# Tuning a nanobody against a Roadblock/LAMTOR2 domain protein

The starting design is a nanobody that lies across a helix, a strand and a loop of its target, a Roadblock/LAMTOR2 domain-containing protein from Nitrososphaerota. All structures here are predicted, and every binding outcome is computed from them rather than measured.

Target sequence: MVKTPADKWKDTVIKYRKQCQSILKISNSVRYAGVVNAYGRTLTGMVKPNLKPLLKSEQVKNEFFIISTLMSLRKETVSTVGKLEHVILQHQKVTIVILQKNNVTFYVSIDRKEKGLEKIIASIKKVI

Starting nanobody: DVQLVESGGGLVQPGGSLRLSCAASGRIPIINGMGWFRQAPGKEREFIGAIDWFLGTTYYALSEKGRFTISRDNSKNTLYLQMNSLRPEDTAVYYCAASEVVAWGEKFYDYWGQGTLVTVSS

Predicted complex (target, then binder):
């Protein structure tokens, strides 16, 4: 059967949602996994069950626009320095890992006390 | 963006049941999660449970003991809360909320209904 554009969109969102679920399962330290488009708009995301949020949704959304702009700028230098692999923002309480794949950006929040960050980043790259 | 309207509240006797509805309209495709909250007089808003809007998986607050059931009807863009074995301490304003992510705490919910009152009294 031929899928409509709306059906294809729903399939795409469900795929990203399942990737977010897989990312959350990589470690108990993963607090949030989400996907934003090239304009910084949330496509989907999932918070670790029963976890108290640190930030309001609006605070995180303001950050997403800036991140999407950074990702676009880094594409301009690929021929010189190669493809951006990931970005790490380390805070006192959380570590944020940002990766781009297929013109979407994955935003992953991880507990700062996590000791296996390198393994988690590698696992995220395998899932996306 | 998204408008939410709760209905189905009212007065009910202890031990009774009530089904709340929440109709969603507007930019429906951005909804990834929906949830129920309640606020009793003089208390903070309390998370009851949430549903993954696309996959249908439900999640409940740890304090919830199975008297409440969350479901949805995607053809009507409607969220439901079935409340059974109601007690006077369930008296509260019940809120429906929607989010662009699947989440548990009110900080992740961007769109809120105006609430519907449930009173449990003999």
């Amino acid at each position: 059967m031929v899928k409509t554009p709306a059906d294809k969109w729903k399939d795409t969102v469900i795929k990203y949602r399942k990737q977010c679920q897989s990312i959350l399962k990589i470690s108990n330290s993963v607090r949030y996994a989400g996907v934003v488009n090239a304009y910084g708009r949330t496509l989907t995301g999932m918070v670790k069950p029963n976890l108290k949020p640190l930030l309001k949704s609006e605070q995180v959304k303001n950050e997403f626009f800036i991140i999407s702009t950074l990702m676009s700028l880094r594409k301009e230098t690929v021929s010189t320095v190669g493809k951006l692999e990931h970005v790490i923002l380390q805070h006192q309480k959380v570590t944020i890992v940002i990766l781009q794949k297929n013109n979407v950006t994955f935003y992953v929040s991880i507990d700062r006390k996590e000791k296996g960050l390198e393994k988690i980043i590698a696992s995220i790259k395998k899932v996306i | 963006d998204v408008q939410l309207v709760e209905s189905g509240g009212g007065l009910v006797q202890p031990g009774g049941s009530l089904r709340l509805s929440c109709a969603a309209s507007g930019r429906i495709p951005i909804i990834n999660g929906m949830g129920w909250f309640r606020q009793a007089p003089g208390k903070e808003r309390e998370f009851i449970g949430a549903i993954d809007w696309f996959l249908g998986t439900t999640y409940y607050a740890l304090s919830e003991k199975g008297r409440f059931t969350i479901s949805r009807d995607n053809s009507k863009n409607t969220l439901y809360l079935q409340m059974n074995s109601l007690r006077p301490e369930d008296t509260a304003v019940y809120y429906c909320a929607a989010s662009e992510v699947v989440a548990w705490g009110e900080k992740f919910y961007d769109y809120w209904g105006q609430g519907t009152l449930v009173t449990v009294s003999s």

Numbering runs sequentially along each chain, without an antibody scheme. In the binder's CDR3 loop, Val102 forms backbone hydrogen bonds with target Gly45 and Val47, while its neighbours gather around that valine and the loop beyond. Binder Asp52, Phe54 and Leu55 in CDR2 face the helix, where Asp52 makes a salt bridge with target Arg17. Binder Asn32 in CDR1 hydrogen-bonds to the same arginine.

## 1. Position 100

Problem: What happens on changing the binder's glutamate 100 to tryptophan, in CDR3?

Solution: Predicted binding is reduced. Glu100 rests on target Thr42 and forms a salt bridge with target Lys61, whereas the variant cannot be placed reliably. Lost charge pairing or added bulk could be responsible.

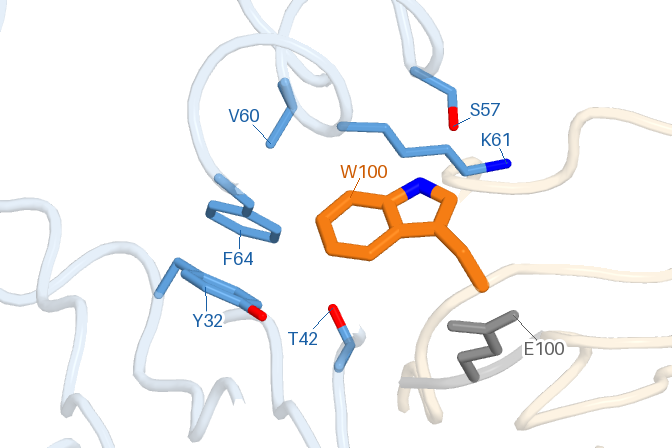
Glutamate 100 (gray) to tryptophan (orange), with target residues including Thr42 and Lys61 in blue. Only one of the repeated predictions is pictured each time, with dashes for its possible hydrogen bonds; only those that persist from model to model count as bonds in the text.

## 2. Position 55

Problem: How does leucine 55 to phenylalanine fare in CDR2?

Solution: Predicted binding is essentially unchanged, so the starting design stays. Leucine touches target Ile14, and the ring also reaches target Arg17, Lys18 and Gln21. Covering more of the helix evidently does not guarantee a gain.

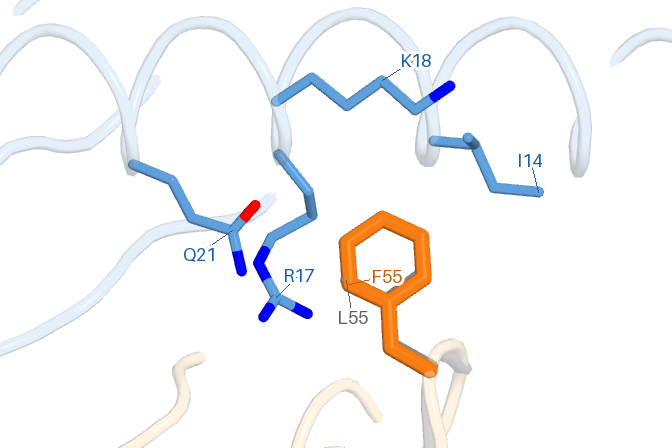
Leucine 55 to phenylalanine, beside target Ile14, Arg17, Lys18 and Gln21.

## 3. Position 108

Problem: What does phenylalanine 108 to tyrosine do in CDR3?

Solution: It ranks about level and is not kept. Both rings lie against target Val47 and Pro53, and the added hydroxyl finds no new partner.

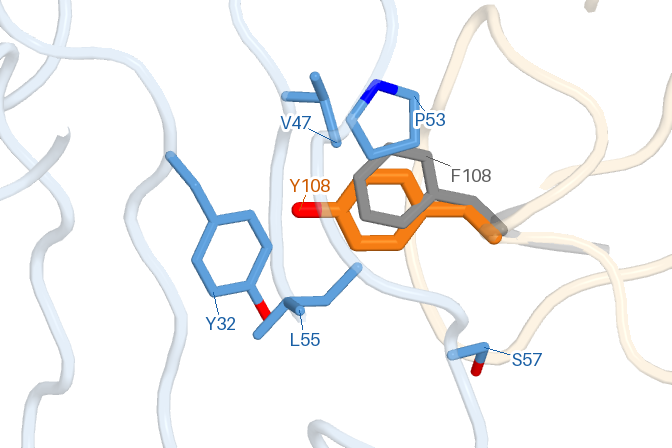
Phenylalanine 108 to tyrosine, near target Val47 and Pro53.

## 4. Position 32

Problem: What follows from asparagine 32 to histidine in CDR1?

Solution: Predicted affinity is far lower. Asn32 hydrogen-bonds to target Arg17, Thr44 and the backbone of Leu43. With histidine, no dependable arrangement emerges, perhaps because its ring is too large for this spot.

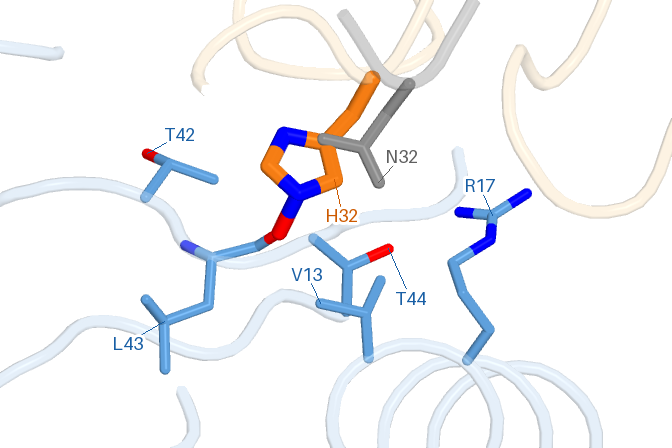
Asparagine 32 to histidine, with target Arg17, Leu43 and Thr44.

## 5. Position 108

Problem: How does phenylalanine 108 to histidine compare?

Solution: Predicted binding is about the same, and the start remains the running best. The smaller, more polar ring still meets target Val47 and Pro53. Elsewhere, binder Phe54 loses touch with target Ile14 at no apparent cost.

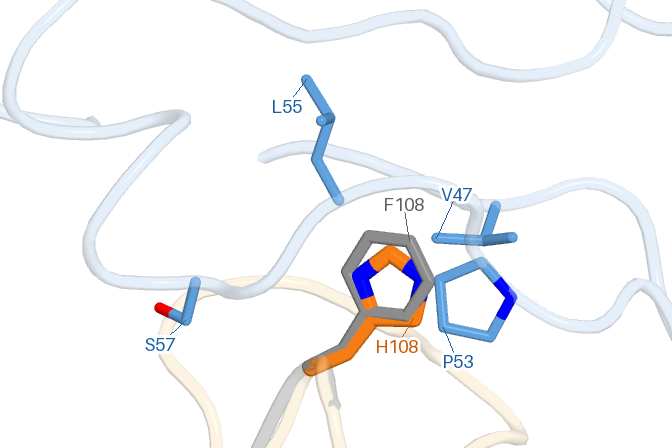
Phenylalanine 108 to histidine, beside target Val47 and Pro53.

## 6. Position 54

Problem: What comes of phenylalanine 54 to tyrosine in CDR2?

Solution: Predicted binding is improved, and Tyr54 is carried forward. Phenylalanine lies against target Lys10, Val13 and Ile14. Tyrosine keeps Lys10 and Val13 and adds a hydrogen bond to target Trp9. A ring that can both pack and make polar contacts plausibly suits this part of the helix.

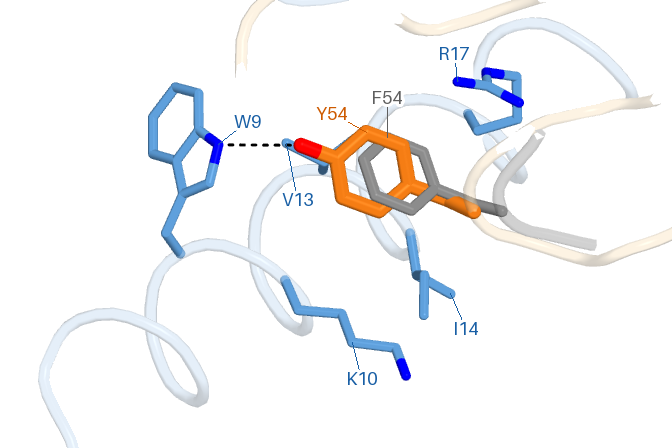
Phenylalanine 54 to tyrosine, among target Trp9, Lys10, Val13 and Ile14.

## 7. Position 32

Problem: What is the effect of asparagine 32 to proline?

Solution: The design ranks higher, and Pro32 joins the running best. Asparagine's hydrogen bonds disappear, and proline only grazes target Val13, Arg17, Leu43 and Thr44. Binder Asp52 and Leu55 now press against target Arg17, and binder Tyr54 trades its bond to target Trp9 for contact with Ile14. Binder Leu55 leaves target Ile14, and binder Glu100 leaves target Thr42. Compact, rigid proline may help by shaping CDR1, though the contacts alone do not settle this.

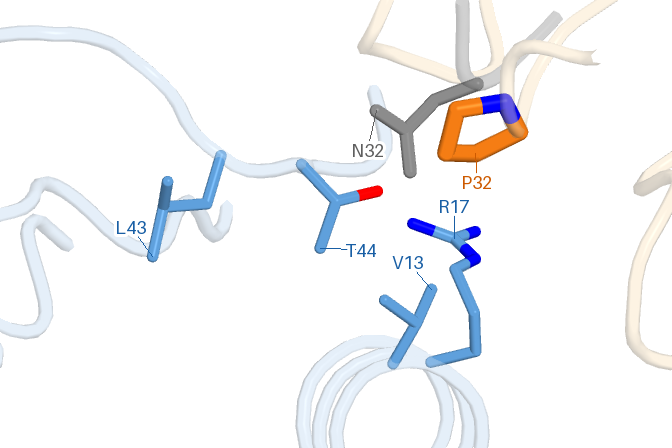
Asparagine 32 to proline, with target Val13, Arg17, Leu43 and Thr44.

## 8. Position 107

Problem: Does lysine 107 to asparagine in CDR3 make a difference?

Solution: Predicted binding is sharply reduced. In the running best, Lys107 has no consistent target partner. Asparagine touches target Lys56, but binder Leu55 loses target Arg17, and binder Tyr59 loses both its hydrogen bond to target Gln21 and its contact with Met46. These distant losses suggest a shift in how the nanobody sits.

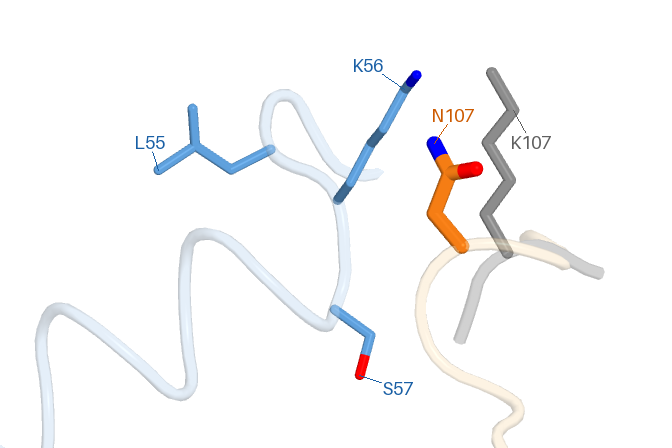
Lysine 107 to asparagine, near target Leu55, Lys56 and Ser57.

## 9. Position 108

Problem: Where does phenylalanine 108 to tryptophan rank?

Solution: It ranks alongside the running best, so Phe108 stays. The larger ring keeps target Val47 and Pro53 and adds Tyr32 and Val60. Every ring tried here fares similarly, suggesting that the shared contacts are enough.

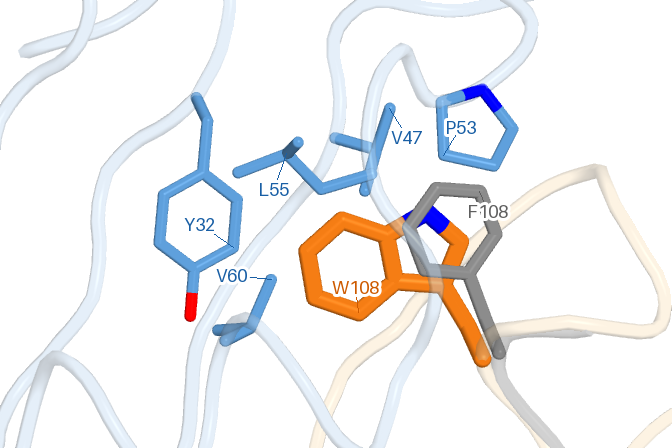
Phenylalanine 108 to tryptophan, among target Tyr32, Val47, Pro53 and Val60.

## 10. Position 55

Problem: With binder Tyr54 and Pro32 in place, what does leucine 55 to phenylalanine do?

Solution: Predicted affinity is much lower. Leucine now lies along target Arg17, Lys18 and Gln21. The variant docks differently, putting its ring against target Tyr32, Pro53, Val60 and Phe64, a hydrophobic patch that may compete for it. The same change is neutral in step 2, so its effect depends on the surrounding design.

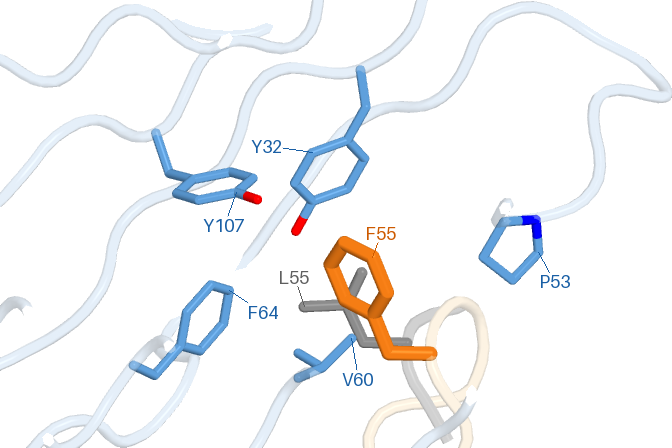
Leucine 55 to phenylalanine, with the old binder laid onto the new pose near target Tyr32, Pro53, Val60 and Phe64.

## 11. Position 103

Problem: How does alanine 103 to glycine play out in CDR3?

Solution: The variant ranks far lower. Alanine sits against target Val47, which glycine hardly reaches. Binder Asp52 also loses its packing against target Arg17, and binder Tyr59 parts from target Gln21 and Met46. Removing the methyl group probably costs both hydrophobic contact and loop stiffness.

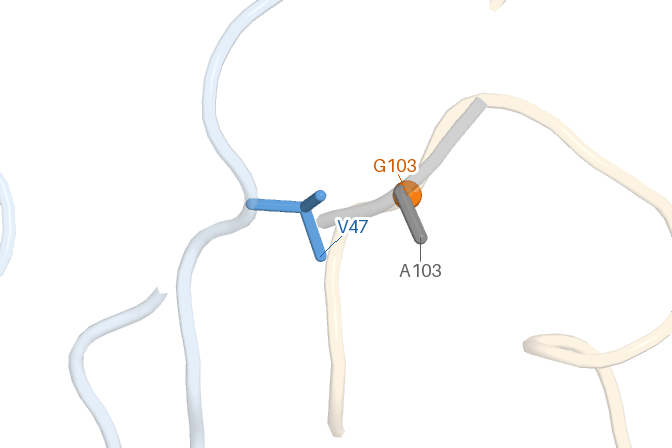
Alanine 103 to glycine, beside target Val47.

## 12. Position 105

Problem: What about glycine 105 to histidine, also in CDR3?

Solution: Predicted affinity is higher, and His105 is kept. Glycine makes no lasting contact, whereas histidine rests against target Lys52 and Pro53. Binder Lys107 gains contact with that proline too. The ring appears to extend the interface along the target loop.

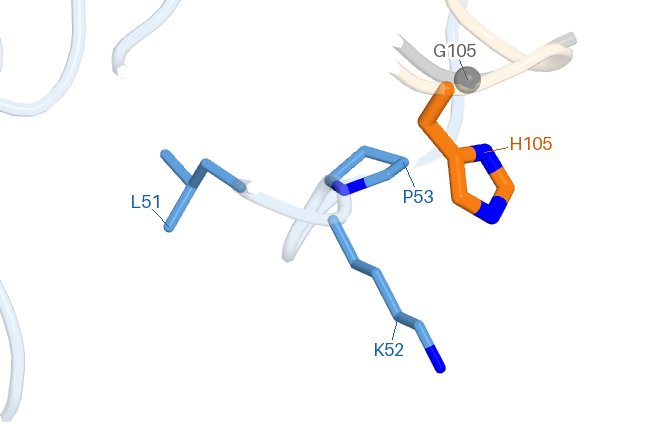
Glycine 105 to histidine, with target Leu51, Lys52 and Pro53.

## 13. Position 102

Problem: What results from valine 102 to phenylalanine in CDR3?

Solution: Predicted binding is greatly reduced. Val102 pairs its backbone with target Gly45 and Val47, while the variant has no convincing placement. Backbone hydrogen bonds need a close approach, which a bulky ring may prevent.

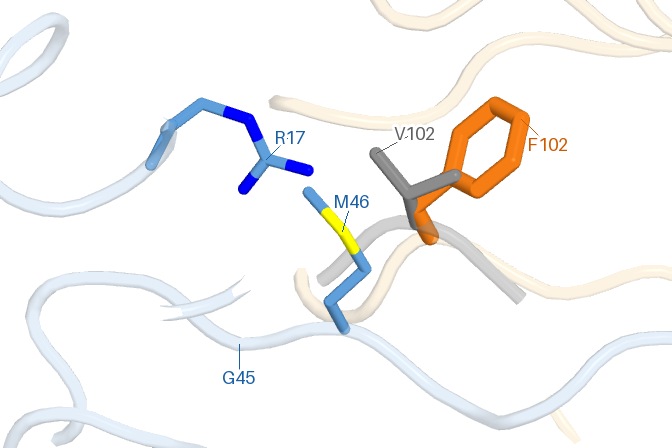
Valine 102 to phenylalanine, near target Arg17, Gly45 and Met46.

## 14. Position 104

Problem: How does the design respond to tryptophan 104 to tyrosine in CDR3?

Solution: It ranks lower. Tryptophan spans target Val47, Lys48, Pro49 and Asn50. Tyrosine misses Asn50, and binder Tyr59 loses target Gln21 and Met46. The broader indole ring seems to cover this loop better.

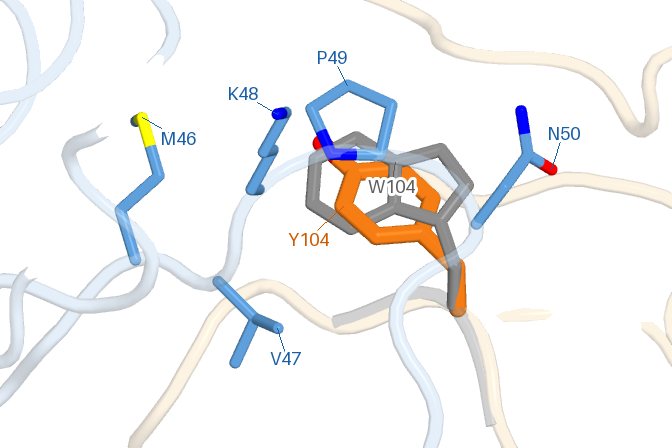
Tryptophan 104 to tyrosine, along target Met46 through Asn50.

## 15. Position 52

Problem: What happens with aspartate 52 to glycine in CDR2?

Solution: Predicted affinity is far lower. Asp52 lies against target Arg17 and pairs with its positive charge. Glycine has no side chain to do either, and the nanobody's position becomes uncertain. That salt bridge is probably an anchor.

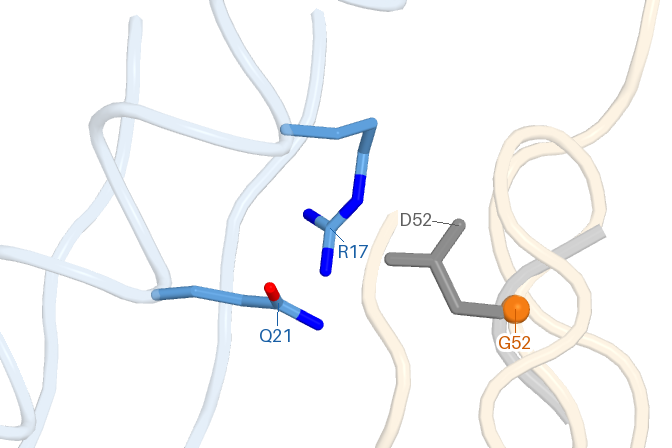
Aspartate 52 to glycine, with the variant laid onto the earlier design's pose beside target Arg17 and Gln21.

## 16. Position 101

Problem: How does valine 101 to tyrosine fare in CDR3?

Solution: Predicted binding is strongly reduced. Tyrosine keeps valine's contacts with target Tyr32 and Gly45 and adds Met46 and Val47. Binder Tyr54 and Leu55 gain target Arg17 and Met46, respectively. However, binder Tyr59 loses target Gln21 and Met46, and the binder's framework Leu62 loses target Asn50. The ring may make room for itself at the expense of the wider fit.

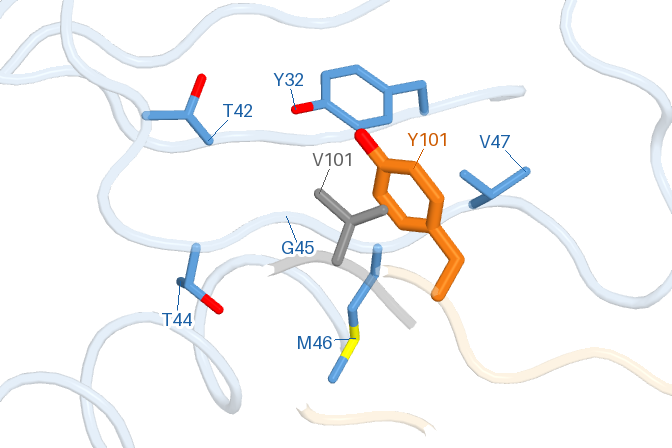
Valine 101 to tyrosine, among target Tyr32, Gly45, Met46 and Val47.

## 17. Position 102

Problem: What does valine 102 to tyrosine do?

Solution: This variant ranks much lower. Valine's backbone pairing with target Gly45 and Val47 gives way to a complex too uncertain to interpret. If bulk is the obstacle, a hydroxyl would not relieve it.

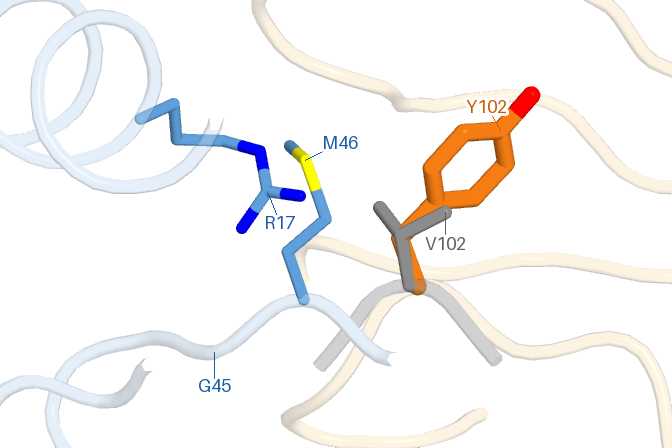
Valine 102 to tyrosine, with target Arg17, Gly45 and Met46.

## 18. Position 102

Problem: How does valine 102 to tryptophan compare?

Solution: Predicted affinity is again far lower, and Val102 stays. Where valine bonds to the target strand, tryptophan yields no trustworthy docking. All the aromatics tried here behave alike, which points to limited room.

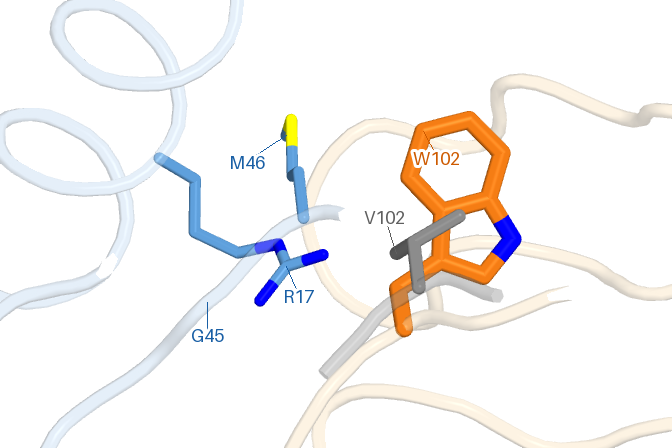
Valine 102 to tryptophan, beside target Arg17, Gly45 and Met46.

## The overall best

The best design comes from step 12 and combines phenylalanine 54 to tyrosine, asparagine 32 to proline and glycine 105 to histidine. It ranks far higher than the start, and its interface is predicted with moderate confidence.

Final nanobody: DVQLVESGGGLVQPGGSLRLSCAASGRIPIIPGMGWFRQAPGKEREFIGAIDWYLGTTYYALSEKGRFTISRDNSKNTLYLQMNSLRPEDTAVYYCAASEVVAWHEKFYDYWGQGTLVTVSS

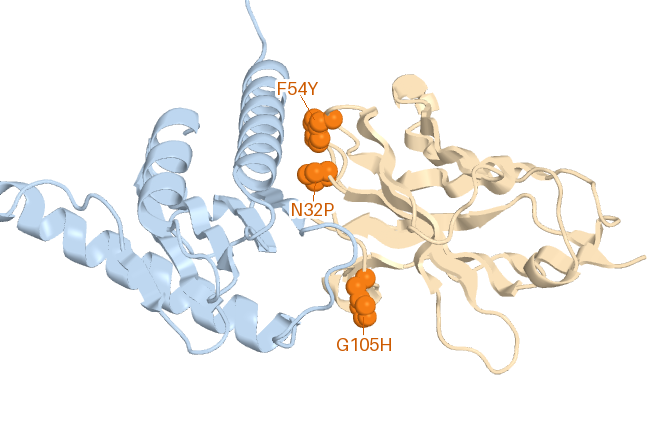
The final complex, with the target pale blue, the binder pale orange and side chains that differ from the start as orange spheres.

## What this target wants

Along the target strand, the predictions favor compact hydrophobic binder residues: Val101, Val102 and Ala103, with Val102 supplying the backbone pairing. Over the target loop they favor rings, with the binder's broad Trp104, His105 and any of several aromatics at 108. At the helix, they favor binder Asp52 opposite target Arg17, supported by binder Tyr54 and Leu55, with proline at binder position 32.

The changes to avoid in the binder are aromatics at 101 or 102, tryptophan at 100, histidine at 32, glycine at 52 or 103, asparagine at 107, and phenylalanine at 55 alongside Tyr54 and Pro32. Every variant that separates binder Tyr59 from target Gln21 and Met46 also ranks lower, although no step isolates those contacts. Overall, the predictions favor added contact only where the rest of the interface stays seated.